Target, a PD-(D/E)XK endonuclease-like domain-containing protein from Bacteroidota: MDHPSWIFSKTSYMRGRQCLKMLYLFHHKRELIPTLPKKQDAVLKKGFGFEKQVQKNLFPKGFNMRSLLGNAYSEYHPHTQRILAAEKQVTLFEAGIISQQVLVLVDVLRQNEDGTLDIFEIKNSFHLKSNFLWDAGLQYFVCKSYLGPKLNGFNLVLKGHNQPFKVIDITPQLEKRLAEVQQDLELLASVIKEDKEPDVAMGKHCSVPYSCGFIGYCKGLKTKK

Starting design, a 94-residue minibinder: GLSLKQLIDELRRVLAEAAKESKGLSARWKDAPDDELFEVVASPENREFLASEAAQRFSRLLIKSAAAAGPDEKPEMERNVDILFDAMFRAQRQ

Here is the predicted structure of the unmutated complex.
């Protein structure tokens, strides 16, 4: 079974969009990477609870790829491909797609009987946020590159106020972002290849949308002048 | 990663433990030769075991070991991954 390689994950793409220096440090100065706090682990666990609720209620016949593959990330794409080829209808959780040197694990990939596919991204949030669109934009870019015209749509599943879930077709918003996603990936790839730390000044991006673990390092660089 | 022999030994241990706890596991694995064991275990008659957490843990061990395997064992390990994965996938859909 072919095991294609990749250089980006969703996480590394989002790092690079936030700060080129953060992406560089994560790839070239791994000894500076901070340990995740316990509070952050608890937030991740709560997000998994909502995801399982969505899976059980909206996709009761879905199959969870992680249950068999665990952390063997190189196996996700080949086994996803094998299942999609063998089945007329199937719903997969954490389905793997590698294209454009990016690995994505989509929350839900549904193959319909007519051979079209729908993607559902699950967010433990009542509201659409702009970083959700860039996260999903990367996934849509990768999946569209691999699946082509068979990819029918990309949906966001949010918390509902008067209903347990709200499903929003965000395909039009993602289509608008495809060119910028491609340009981002080209820039980020050049940053990773070069042995040259980007010269990025500190600013609001050090805490928005995500806290940067390298603030102490970057402050040290300012005092060396 | 484990060798193919070590993986077969581990699978037999997992099956023996599952047999104490489950009435949905056929006894055919006990007499199966090593080179037939994965196909015997993959039989639909073993659906309850194939849907279990124990089978899932073993599947992940097998996949990890196949990824680390040398060229002499890698093809057979990858075949066994496919056999077990397909069986477990079908067991969970039922």

The target site has a hydrophobic patch made of Phe63, Met65, Leu68, Leu69 and Ile83. Around it lie Ser67, a loop from Gly70 to Ala72, and the polar side chains of Glu75, His79, Arg82 and Glu87. The binder meets this surface with helices 5 and 6.

Every structure here, and every gain, loss or neutral effect, is a computational estimate, not a measurement. Each step modifies the current lead, initially the starting design.

## Step 1: Phe85→Tyr/Asp86→Glu

On binder helix 6, Phe85 sits against target Met65, Leu68, Leu69, His79 and Ile83, while Asp86 forms a salt bridge with target Arg82. In the presence of these substitutions, predicted binding appears diminished, and neither is kept.

The variant cannot be placed reliably on the target, so its contacts are unknown. A hydroxyl may be costly to bury in the patch, or the longer acid may fit poorly; the two effects cannot be separated.

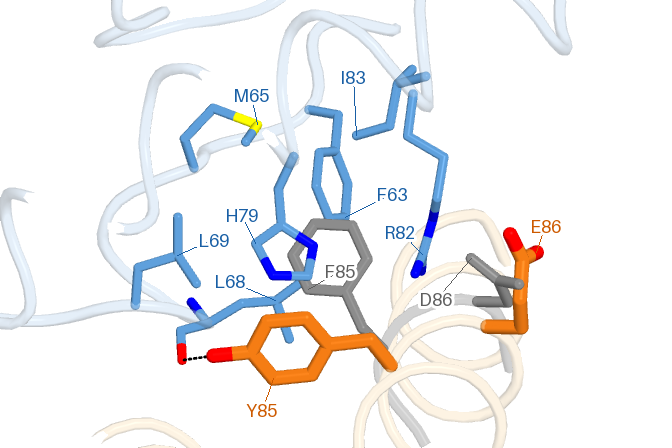
Phe85→Tyr/Asp86→Glu, with old side chains in gray, new ones in orange and target residues in blue, including Met65, Leu68, Leu69, His79, Arg82 and Ile83. These views use one predicted model apiece and draw its polar contacts as dashes; some don't hold up in repeat predictions, and the text doesn't count them.

## Step 2: Gln56→Asn/Phe85→Leu

Gln56, on binder helix 5, grazes target Ser67 and Leu68, and binder Phe85 covers the hydrophobic patch. Shortening both is predicted to leave complex formation about the same, so the current lead stands.

Asn56 still brushes target Ser67. Leu85 retains only target Leu69 and His79, and binder Ile63 loses its contact with that same leucine. A smaller hydrophobe seems tolerable at 85, though the contacts do not explain why the lost packing costs so little.

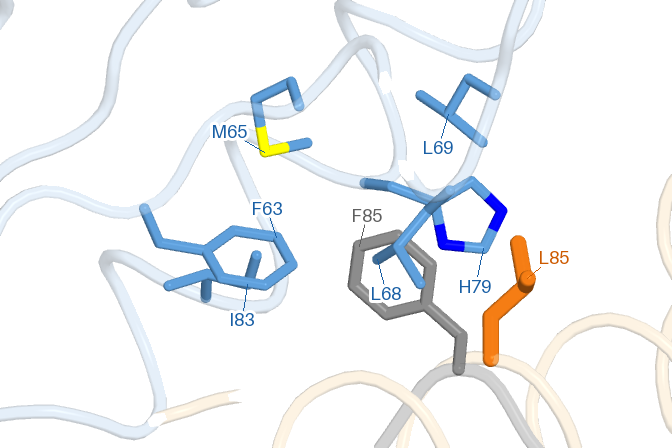
Phe85→Leu among target Phe63, Met65, Leu68, Leu69, His79 and Ile83.

## Step 3: Met88→Glu

Met88, on binder helix 6, rests on target Leu68. With glutamate here, the binder is predicted to be on par with the current lead, and methionine stays.

Glu88 still touches target Leu68, and binder Gln56 now packs there too. Binder Asp82 gains a hydrogen bond to target His79, but binder Glu78 comes near the like-charged target Glu75. These changes may offset one another.

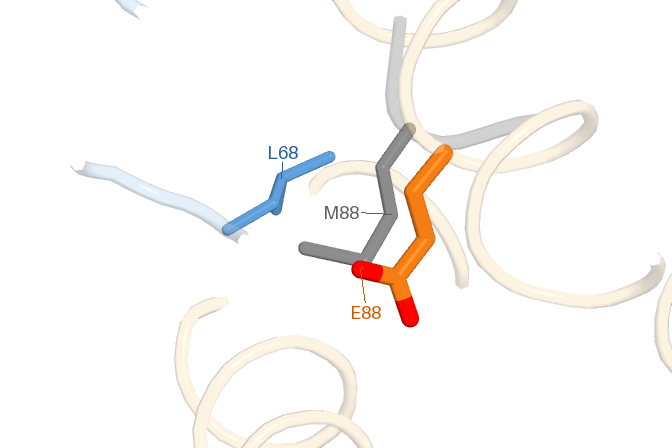
Met88→Glu beside target Leu68.

## Step 4: Phe89→Lys

Phe89, on binder helix 6, lies against target Phe63, Ile83 and Glu87. Introducing lysine decreases the computed affinity, and the substitution is dropped.

No dependable bound arrangement emerges. Lysine could in principle pair with target Glu87, but a charged group is probably a poor replacement for a ring covering two hydrophobic side chains.

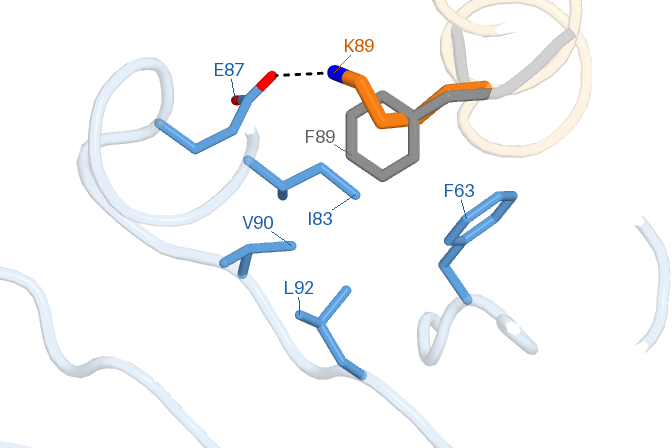
Phe89→Lys near target Phe63, Ile83, Glu87, Val90 and Leu92.

## Step 5: Phe89→Met/Arg90→Leu

The binder ring that covers target Phe63 and Ile83 becomes a flexible methionine, and neighboring Arg90, which has no stable target contact, becomes leucine. With both present, modelled binding appears weaker, and the current lead is unchanged.

The complex is too uncertain to read contacts from. Losing the flat aromatic surface is a plausible cause, but the change at 90 may also contribute.

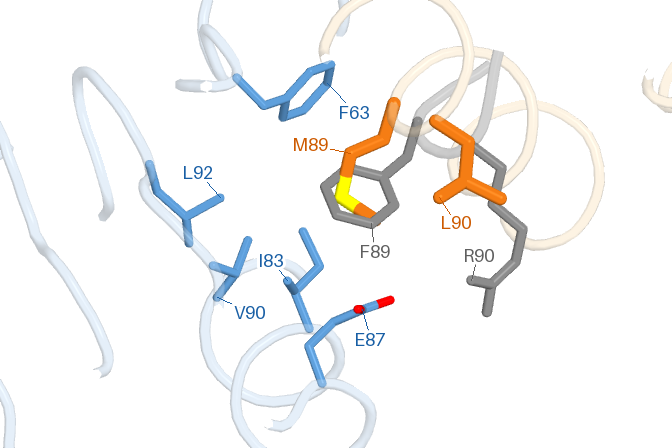
Phe89→Met/Arg90→Leu with target Phe63, Ile83, Glu87, Val90 and Leu92.

## Step 6: Phe85→Lys

Lysine replaces the binder ring nestled among target Met65, Leu68, Leu69, His79 and Ile83. This is predicted to disfavor complex formation, so Phe85 remains.

No trustworthy placement of the binder is obtained. Burying a charge is the likely penalty. That reading fits the tolerated leucine variant and the poorer tyrosine variant, although each carries a second substitution.

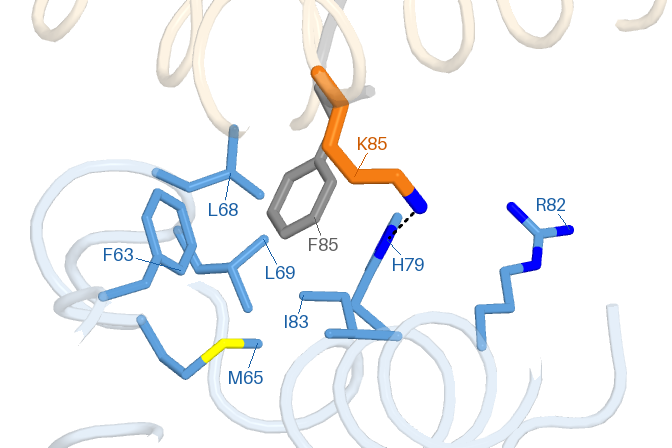
Phe85→Lys amid target residues including Met65, Leu68, Leu69, His79 and Ile83.

## Step 7: Lys64→Glu/Glu78→Lys

Two binder charges are reversed. Lys64, on helix 5, has no lasting target contact, and Glu78, on helix 6, only skims target Met1 and His3. The result is predicted to be a better binder and becomes the current lead.

Lys78 forms a salt bridge with target Glu75, while Glu64 finds no steady partner. The new charge pair is the likelier source of the gain, but neither substitution is tested alone.

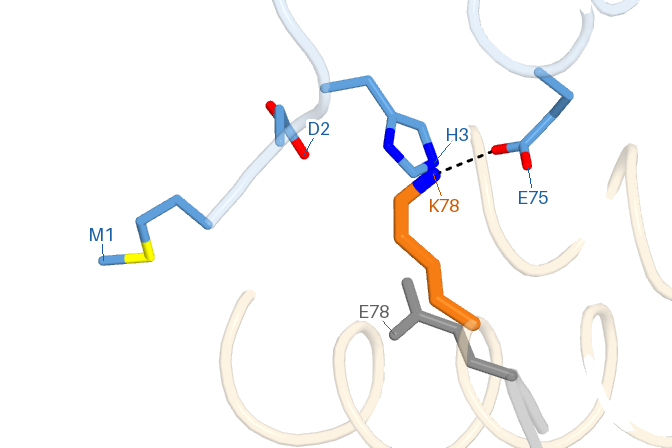
Glu78→Lys with target Met1, Asp2, His3 and Glu75.

## Step 8: Asp72→Ser

Asp72 lies in a binder loop and makes no consistent contact with the target. Introducing serine leaves the predicted affinity essentially unchanged, and it is not carried forward.

Ser72 also has no partner, so the position probably lies too far from the interface for this change to matter.

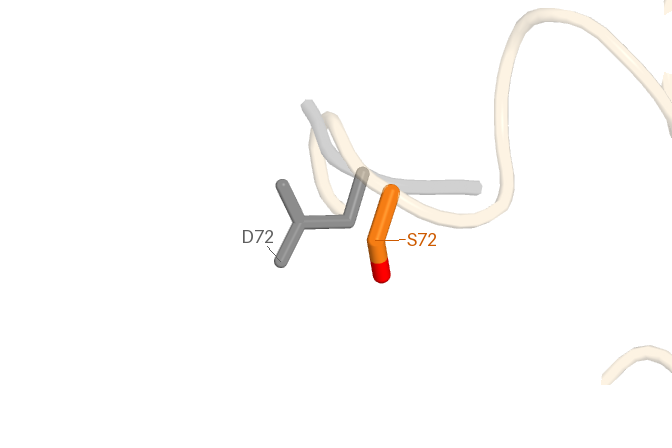
Asp72→Ser, with no target residue near enough to be drawn.

## Step 9: Met88→Ser

Binder Met88, a long side chain lying on target Leu68, is cut back to serine. In its presence, predicted binding appears greatly enhanced, and Ser88 joins the current lead.

Ser88 still touches target Leu68. The new contacts come from binder Ser59 on helix 5, which now packs against that leucine and hydrogen-bonds to its backbone. Removing bulk probably lets the leucine settle closer between the binder helices. Glutamate, polar but longer, gives no gain at 88, which points to size more than polarity.

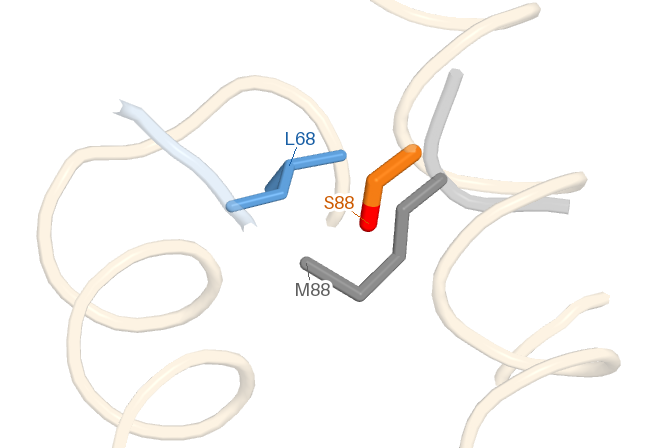
Met88→Ser next to target Leu68.

## Step 10: Arg60→Met

Arg60, on binder helix 5, hydrogen-bonds to the backbone of target Ser67 and lies along target Ser67, Leu68 and Gly70. Methionine is predicted to disfavor complex formation strongly and is discarded.

Met60 keeps the same packing partners but loses the hydrogen bond. The exposed target backbone apparently needs a donor, which methionine's side chain lacks.

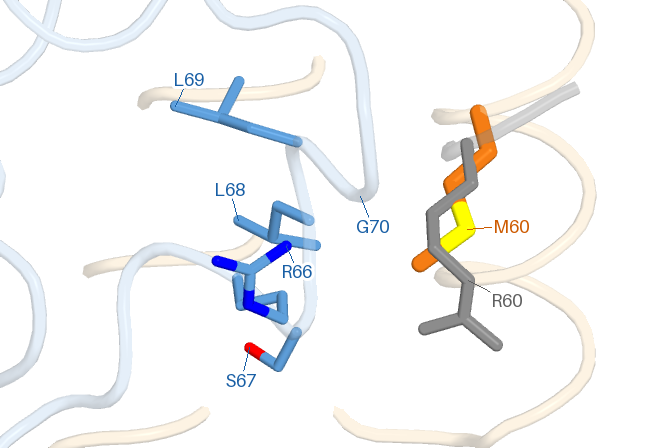
Arg60→Met along target Arg66, Ser67, Leu68, Leu69 and Gly70.

## Step 11: Asp86→Leu

Binder Asp86, the salt-bridge partner of target Arg82, becomes a hydrophobe of similar shape. The variant is expected to be a far poorer binder than the current lead, which keeps its aspartate.

Leu86 hardly reaches the arginine, and binder Ser59 loses its packing against target Leu68. A new salt bridge between binder Arg90 and target Glu87 evidently does not compensate. The original charge pair may help hold the wider interface in position.

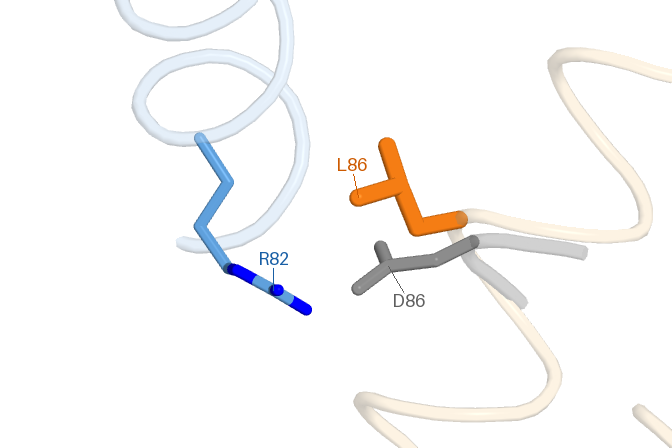
Asp86→Leu opposite target Arg82.

## Step 12: Ile63→Ala

Ile63, on binder helix 5, contacts target Leu69 and Glu75. Introducing alanine increases the computed affinity, and this design takes over as the current lead.

Ala63 keeps only target Leu69, but its neighbors gain. Binder Arg60 adds a backbone-to-backbone hydrogen bond with target Leu68, and binder Glu64 now rests on target Asn71 and hydrogen-bonds to its backbone. As at 88, a smaller side chain seems to allow a closer approach.

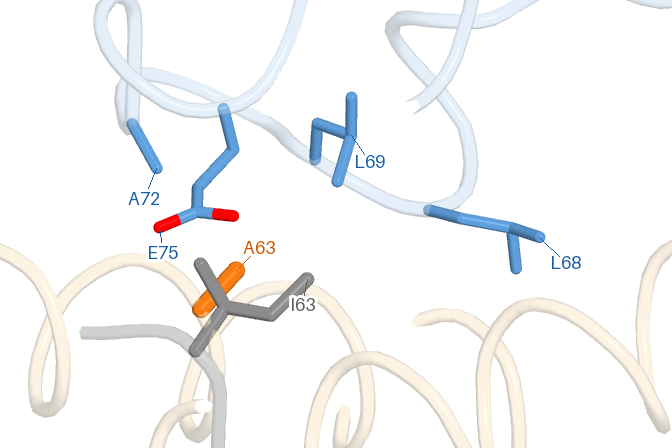
Ile63→Ala with target Leu68, Leu69, Ala72 and Glu75.

## Step 13: Ser59→Leu/Phe89→His

Binder Ser59 touches target Leu68 and bonds to its backbone, while binder Phe89 meets target Phe63, Ile83 and Glu87. With both replaced, modelled binding appears diminished, and the pair is set aside.

Leu59 keeps the packing without the hydrogen bond. His89 retains target Phe63 and Ile83 but not Glu87. Binder Arg93 now packs against that glutamate and loses a hydrogen bond to the backbone of target Gln89. The lost bonds, the smaller and more polar ring, or both could be responsible.

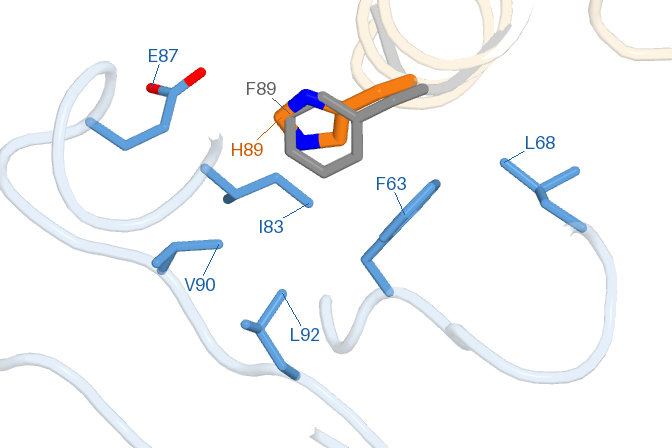
Phe89→His near target residues including Phe63, Ile83 and Glu87.

## Step 14: Phe89→Tyr

A hydroxyl is added to the binder ring facing target Phe63, Ile83 and Glu87. Complex formation is predicted to be largely unaffected, and the current lead keeps phenylalanine.

Tyr89 preserves the packing and hydrogen-bonds to target Glu87, while binder Arg93 trades its bond to the backbone of target Gln89 for one to target Lys61. A six-membered aromatic ring seems to be what matters; the extra hydrogen bond may simply replace one to water.

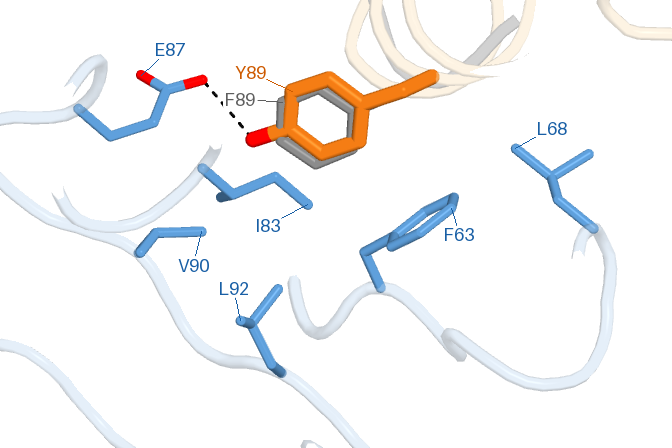
Phe89→Tyr with target residues including Phe63, Ile83 and Glu87.

## Step 15: Gln92→Arg

Gln92, near the end of binder helix 6, leans on target Phe63. With arginine, predicted binding is level with that of the current lead, and the substitution is not adopted.

Arg92 keeps this contact and hydrogen-bonds to target Ser67. Binder Lys78 gains packing against target Glu75, while binder Phe85 loses touch with target Phe63. Gains and losses may roughly cancel.

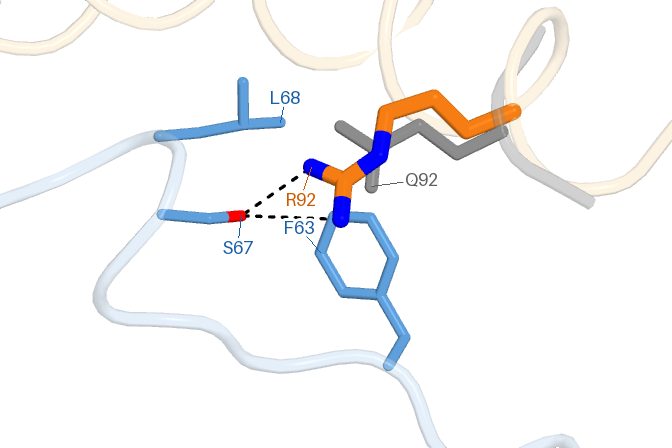
Gln92→Arg beside target Phe63, Ser67 and Leu68.

## Step 16: Arg60→Gln/Lys78→His

Binder Arg60 bonds to the target backbone at Ser67 and Leu68. Binder Lys78 pairs with target Glu75 and by now also touches and hydrogen-bonds to target His3. Introducing both substitutions leaves the computed affinity about the same, so the current lead holds.

Gln60 keeps both backbone bonds and adds one to the backbone of target Arg66, and binder Gln56 gains packing against target Ser67. His78 still touches target His3 and hydrogen-bonds to target Glu75 in place of the salt bridge. Set beside the methionine result, this suggests that position 60 needs a hydrogen-bond donor more than a charge, though the second substitution limits that inference.

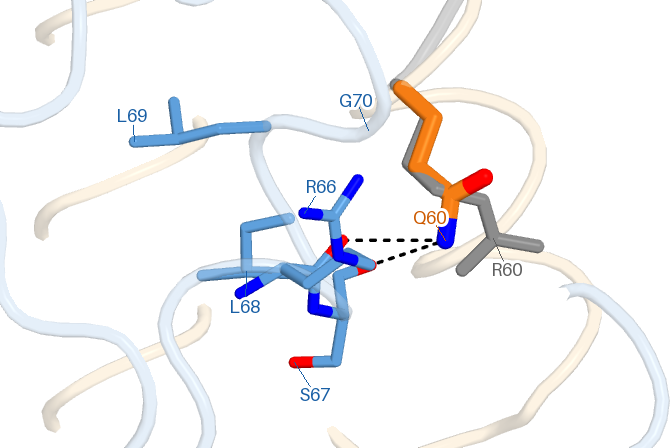
Arg60→Gln along target Arg66, Ser67, Leu68, Leu69 and Gly70.

## Step 17: Glu64→Gln

Binder Glu64 contacts target Asn71 and Ala72 and hydrogen-bonds to the asparagine's backbone. In the presence of glutamine, predicted binding appears unaffected, and glutamate stays.

Gln64 merely grazes target Ala72. The lost loop contacts therefore seem to contribute little.

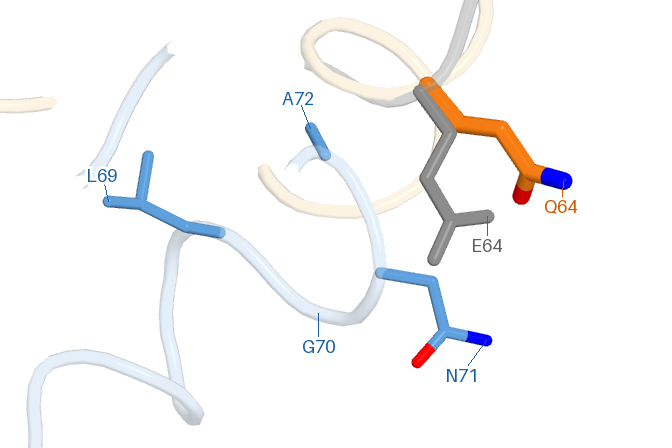
Glu64→Gln near target Leu69, Gly70, Asn71 and Ala72.

## Final design

The best design is the lead from step 12. It carries Ile63→Ala/Lys64→Glu/Glu78→Lys/Met88→Ser and is predicted to bind far better than the start, with a confidently modelled interface.

Final sequence: GLSLKQLIDELRRVLAEAAKESKGLSARWKDAPDDELFEVVASPENREFLASEAAQRFSRLLAESAAAAGPDEKPEMKRNVDILFDASFRAQRQ

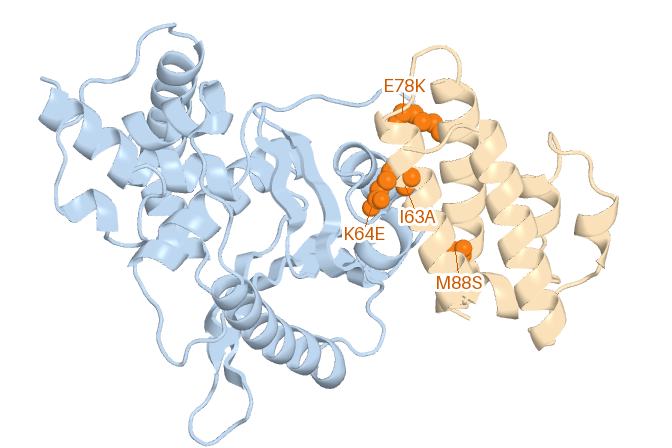
The whole final complex, with the target in pale blue, the binder in pale orange and side chains that differ from the start as orange spheres.

## What this target wants

Over the hydrophobic patch, the predictions favor a nonpolar side chain at binder position 85 and phenylalanine or tyrosine at 89. Around it, they favor aspartate at 86 facing target Arg82, a hydrogen-bond donor at 60 for the backbone of target Ser67, and probably a cation or donor at 78 for target Glu75. Small residues at 63 and 88 appear to let helix 5 reach the backbone of target Leu68 through binder Ser59 and Arg60.

The predictions argue against lysine at 85 or 89 and against hydrophobic replacements at 60, 86 and possibly 59. Single substitutions at 64, 72 and 92 make little difference, and added hydrogen bonds at the rim bring no clear gain. The clearest predicted improvements come from trimming bulk near target Leu68 and Leu69 while keeping the aromatic and polar anchors.